# Design review: a minibinder against a VapC family toxin

The target was a bacterial VapC family toxin from a type II toxin-antitoxin system, possibly one domain of the full protein.

Target sequence: MRLAADTNVLIRAAVGDDPEQARLAATVLREAELIAVPLPVLCEFVWVLRRAYRMSTDDVALALDRLLSAPIVTYDEQAAEHGLAVLRRGGDFADGVIAYSGRQLGATEFVTFDHQAARLATESGLRARLLDSPSG

The starting design was a 66-residue minibinder: QLPPDLLKLAIAILKIMLNQWMKDGSPEAVKKLADLLKQAEDELGKDVKGVQEARAAFDKYLRENQ

Predicted complex (target, then binder):
Amino acid sequence: MRLAADTNVLIRAAVGDDPEQARLAATVLREAELIAVPLPVLCEFVWVLRRAYRMSTDDVALALDRLLSAPIVTYDEQAAEHGLAVLRRGGDFADGVIAYSGRQLGATEFVTFDHQAARLATESGLRARLLDSPSG
Amino acid sequence: QLPPDLLKLAIAILKIMLNQWMKDGSPEAVKKLADLLKQAEDELGKDVKGVQEARAAFDKYLRENQ
């Protein structure tokens, strides 16, 4: 089986805090020859671990390293690297993914209202434009 | 029965959650951790080194705080 994993399937298998769903998820993932993890799932996986499970950025980076090191897991390596670079500097993983993926779609700059997002994208070698309010 | 490739992820998350809930220390957090640890032993295996380390850390925590 070559499957795309839903965020909840990955969370249940990895966290295991729902025994029945954890067993169901592990069974289907064990039978997989390839597990595709699309960028929306990666972003949500990080968000769930950060917000619902209150993991630090270091802890989430470790969890991501374990997931993405699995030989049967396939993902967008360049986009994930940009997301990780932002995450490890204390930013939002999804912002790094968005900035990189936007460039691959033909964008020349990443626009945001978020000071940190703009700074971290620039530090990773992408062009960013901050849309800032004067009340600021 | 987690795929071996993903076992390292599950163990890392178990240890992360163990550390978080031992810092919380509330009765609710301790109970959730006990349940999670028992579930990890059932699903990942009592003989898995990372699971044994988590059990030992939790048992040590209980002796020192209960």

All structures and binding outcomes described here were computed, and none was measured.

The binder met the target through its N-terminal loop and two helices. The loop lay against target A13, A26, L29 and R30. Helix 1 supplied most of the interface, running from binder D5 beside target P71, across a largely nonpolar surface around target A14, V15 and M55, to binder Q20 beside target Y53. Helix 2 touched target D17 and P19. Each design was built from and compared with the best so far, called the reference.

## Helix 2 beside target P19 and R23

The first substitution, E43Y, replaced a binder glutamate that only grazed target P19 and R23. The prediction was enhanced binding, and this design became the reference. Y43 lay against target A13, G16, A22 and A26 and hydrogen bonded to the backbone of A13. These small residues probably left room for a ring to settle and its hydroxyl to reach the main chain. Elsewhere, binder P3 gained contact with target I72, and binder L36 lost target D17.

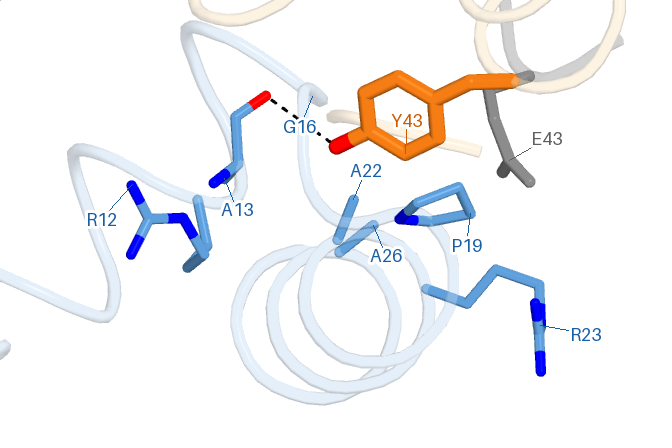
E43Y near target A13, G16, A22 and A26, with the old side chain in gray, the new one in orange and target residues in blue. Only one of the repeated predictions is pictured each time, with dashes for its possible hydrogen bonds; a bond that most other predictions lack is treated as absent in the text.

## Helix 1 and the N-terminal loop

I13L and I16V came together. Binder I13 had touched target A14, V15 and M55, and binder I16 had touched target M55 and D59. Once both were introduced, predicted binding became weaker. L13 traded target V15 for L49, while V16 kept the same partners. Altered branching at 13 or a shorter side chain at 16 may have loosened the fit, but their effects could not be separated.

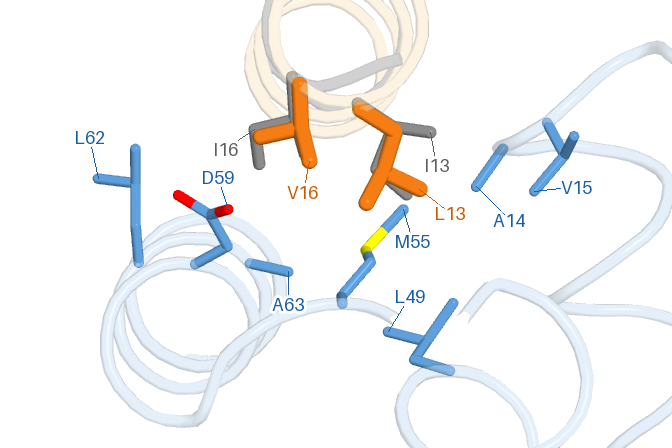
I13L and I16V with target A14, V15, L49, M55 and D59.

Q20I replaced the binder glutamine that hydrogen bonded to the backbone of target Y53 and R54. With it in place, the design was expected to bind far worse, and no reliable bound structure emerged. An isoleucine side chain cannot form hydrogen bonds, so the change probably removed a polar anchor from this end of helix 1.

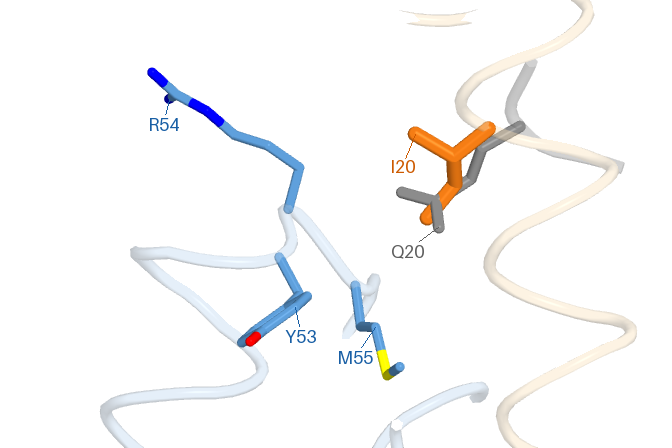
Q20I beside target Y53, R54 and M55.

The next design paired Q1E with A10M. Binder Q1 had hydrogen bonded through its backbone to target R30, and binder A10 had rested on target A14. The pair was predicted to be very harmful to binding, and the binder's placement became uncertain. Glutamate could in principle keep a backbone bond, which makes crowding by methionine a plausible cause, though neither substitution was tested alone.

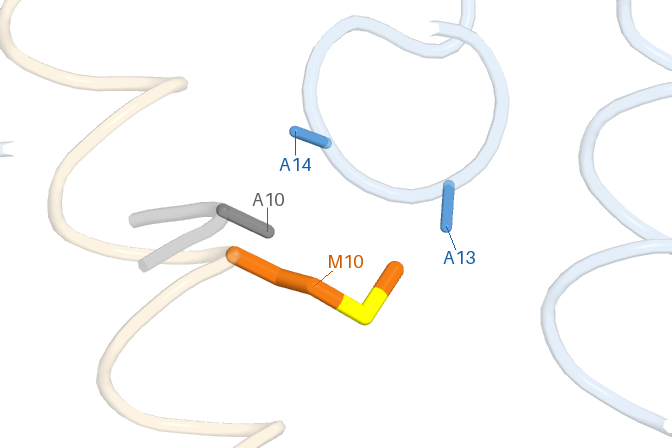
A10M next to target A13 and A14.

D5N changed the binder aspartate that lay against target A70 and P71. This variant was modelled as a much weaker binder than the reference and had no dependable pose. Asparagine removes the charge while keeping nearly the same size, but D5 had shown no salt bridge to the target. The contacts did not explain so large a loss.

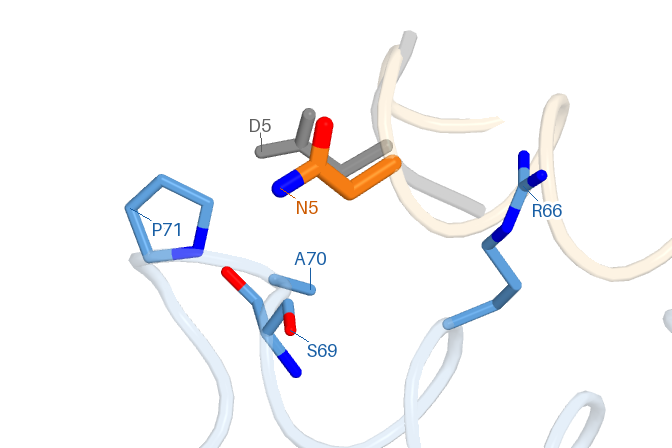
D5N with target R66, S69, A70 and P71.

I13V shortened the binder side chain that touched target A14, V15 and M55. In the predictions it performed about like the reference, so I13 stayed. V13 kept target A14 and V15 but no longer reached M55. Since the earlier leucine design had lost V15, a β-branched residue against A14 and V15 may matter more here than reaching M55, although I16V clouded that comparison.

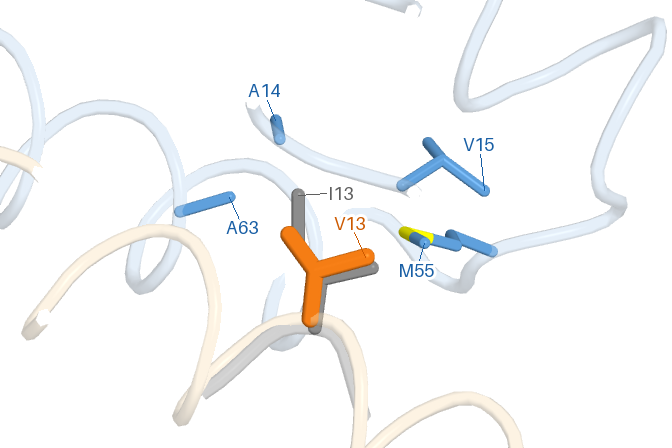
I13V among target A14, V15, M55 and A63.

L9I was combined with M17V. Binder L9 had nestled among target A14, F45, A63, R66 and L67, and binder M17 had touched target V15 and Y53. The computed result was greatly reduced binding, with no trustworthy structure of the complex. Branching near the backbone may have fitted the leucine's pocket poorly, and valine may have been too short at 17. Either or both could have been responsible.

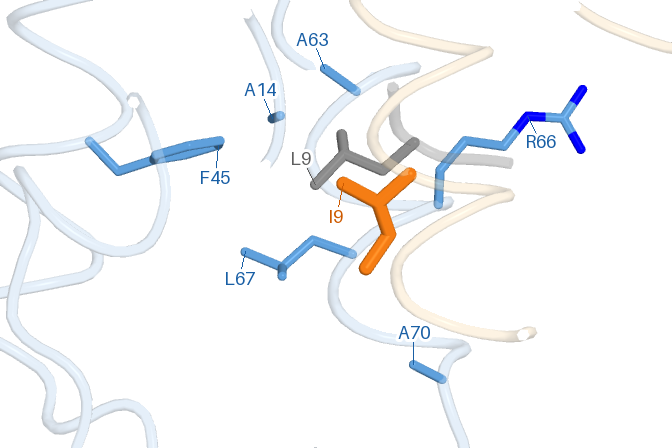
L9I surrounded by target A14, F45, A63, R66 and L67.

In the binder's loop, L2K replaced a leucine that leaned on target A26. With lysine introduced, the design became a far weaker binder in the model. K2 only brushed target R30, and neighbouring binder P3 lost target L29, R30 and I72. Exchanging a nonpolar contact for a positive charge near an arginine probably displaced the loop.

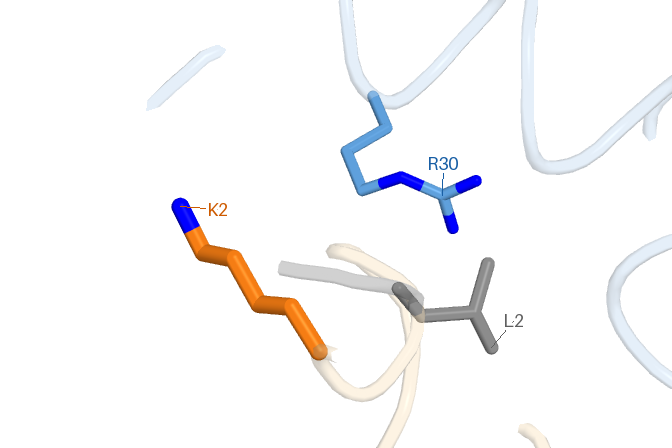
L2K near target R30, with the old binder laid onto the new pose.

## The surface around target A13 and A14

Y43W enlarged the binder ring that covered target A13, G16, A22 and A26 and hydrogen bonded to the A13 backbone. With tryptophan there, the design was expected to bind worse. W43 covered the same residues but made no hydrogen bond, suggesting that the tyrosine hydroxyl contributed something extra ring area could not replace.

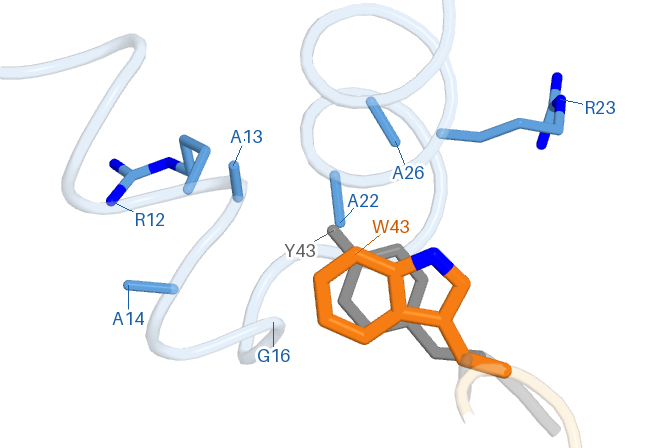
Y43W with target A13, G16, A22 and A26.

A10Y put a large ring in place of the binder methyl group that met target A14. For predicted binding it was severely harmful, and the binder could not be placed with confidence. Together with the design containing A10M, this suggested that helix 1 passed too close to the target here to accept a bulky residue.

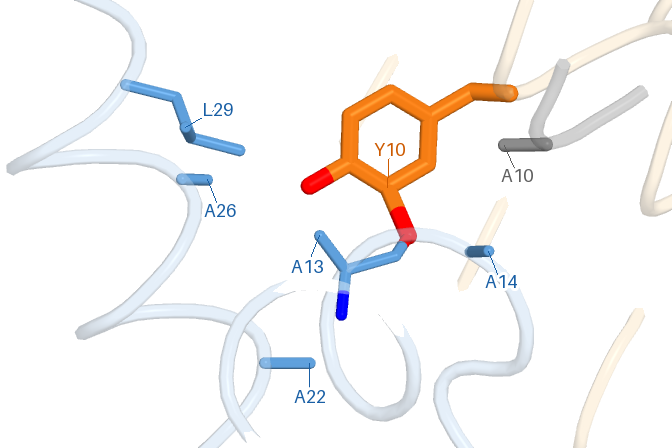
A10Y near target A13, A14, A22, A26 and L29.

L9E changed the binder leucine enclosed by target A14, F45, A63, R66 and L67. The resulting variant was computed to be by far the weaker binder, and its pose was unreliable. Burying a carboxylate in this mostly nonpolar pocket probably cost more than the nearby target R66 could repay.

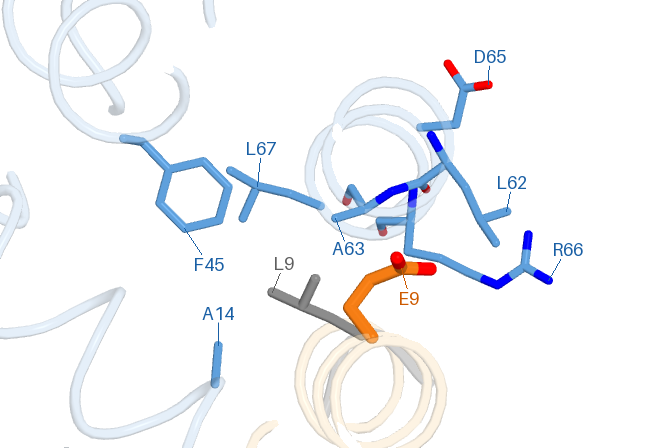
L9E laid onto the earlier design's pose, with target A14, F45, A63, R66 and L67.

Y43I removed both the binder ring lying over target A13, G16, A22 and A26 and its hydroxyl. The design fell well short of the reference in predicted binding. I43 touched only target A22 and R23 and had no bond to the A13 backbone, although binder Q20 gained contact with target M55. The series suggested that ring and hydrogen bond both counted: tryptophan kept the ring and lost some ground, while isoleucine kept neither and lost much more.

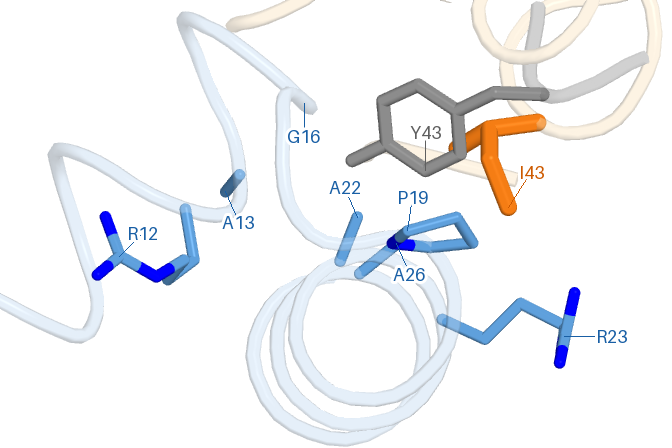
Y43I with target A13, G16, A22, R23 and A26.

## The target loop around G16 and D17

Q39I replaced a binder glutamine that made only glancing contact with target G16 and D17. The prediction was essentially unchanged binding, and Q39 was retained. I39 rested against target P19, a contact that was perhaps too peripheral to matter.

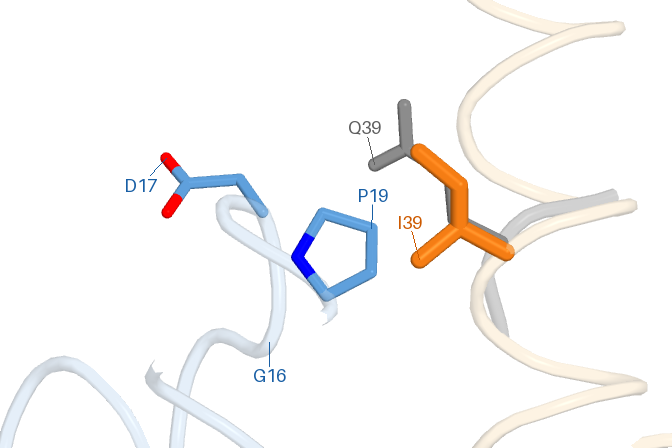
Q39I beside target G16, D17 and P19.

L36Y changed a binder leucine that had no consistent target contact in the reference. Once tyrosine was introduced, predicted binding became much tighter, and this design took over as the reference. Y36 hydrogen bonded to the backbone of target V15 and lay against target D17. As at position 43, tyrosine probably helped by reaching an available main-chain group.

Other contacts shifted too. Target I72 passed from binder P3 to binder D5, binder M17 traded target V15 for M55, and binder A10 lost target A14.

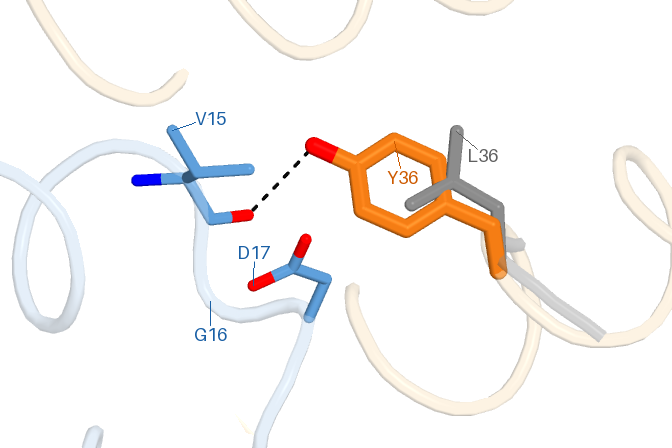
L36Y with target V15, G16 and D17.

M17R replaced the binder methionine that now touched target Y53 and M55. With arginine in place, the design was expected to bind better, and it became the reference. Binder R17 lay along target V15 and Y53 and formed a salt bridge with target D17. Its long aliphatic stem probably stood in for methionine while its charged tip added an electrostatic partner for the aspartate.

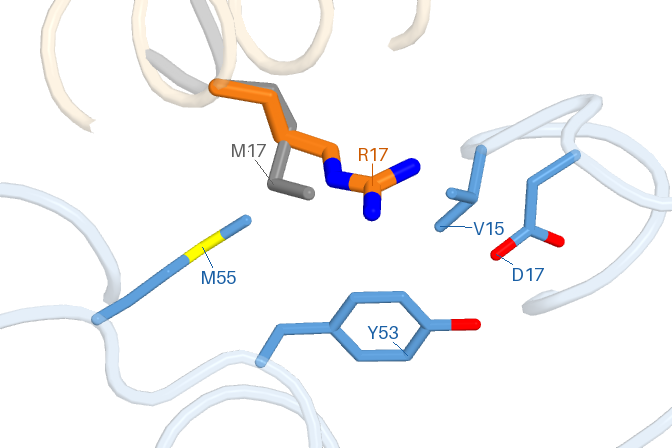
M17R among target V15, D17, Y53 and M55.

## The start of helix 1 and the middle of helix 2

D5W and A40L were made together. Binder D5 had touched target A70, P71 and I72, while binder A40 had no lasting contact with the target. The pair was beneficial for modelled binding, and both were carried forward.

W5 lay against target L29, I35 and A70, whereas L40 only skimmed target V15 and G16. Binder L6 gained target A13 and A26, binder P3 lost target L29, and binder L9 lost target F45. The indole may have helped by covering a nonpolar patch, but neither substitution was isolated, so the gain belonged to the pair.

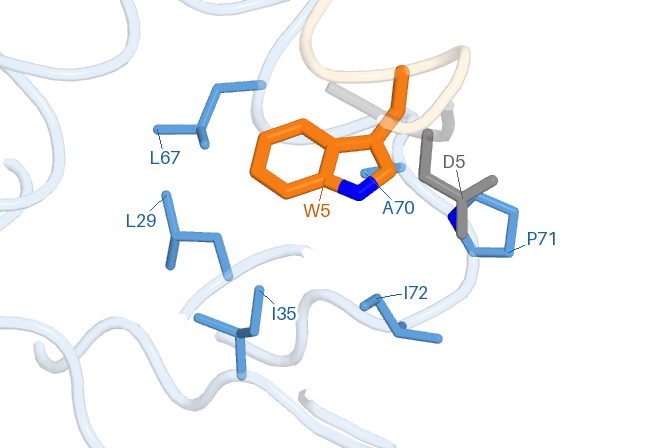
D5W with target L29, I35, A70, P71 and I72.

## The whole interface

The best design overall carried D5W, M17R, L36Y, A40L and E43Y. It was predicted to bind far better than the start, and its interface was modelled with confidence. That interface also included binder A12 against target L62 and a hydrogen bond from the backbone of binder D42 to target R23.

Final sequence: QLPPWLLKLAIAILKIRLNQWMKDGSPEAVKKLADYLKQLEDYLGKDVKGVQEARAAFDKYLRENQ

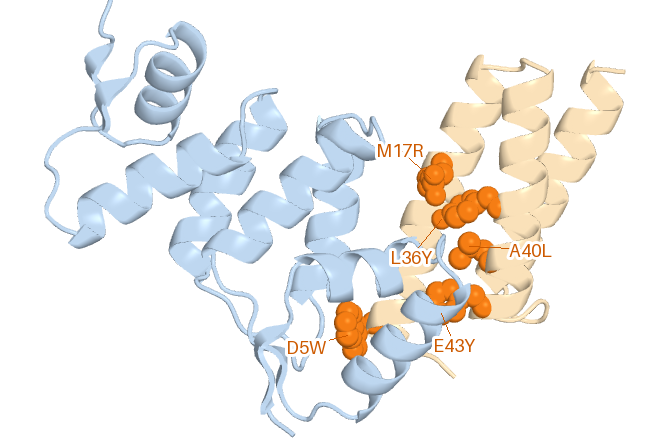
The final complex, with the target in pale blue, the binder in pale orange and side chains that differ from the start as orange spheres.

The predictions favored a nonpolar face on binder helix 1, with leucine at 9 in the pocket by target A63 and L67, isoleucine or valine at 13 against target A14 and V15, and isoleucine retained at 16. Around this face they favored side chains that hydrogen bond to the target's backbone: glutamine at 20 for target Y53 and R54, and tyrosines at 36 and 43 for target V15 and A13. Arginine at binder position 17 suited target D17. Tryptophan at 5 and leucine at 40 were favored as a pair, and position 39 accepted glutamine or isoleucine.

The predictions argued against lysine in place of binder L2, asparagine at 5, a buried charge at 9, bulk at 10, and replacements at 20 or 43 that give up the hydrogen bonds to the target's backbone.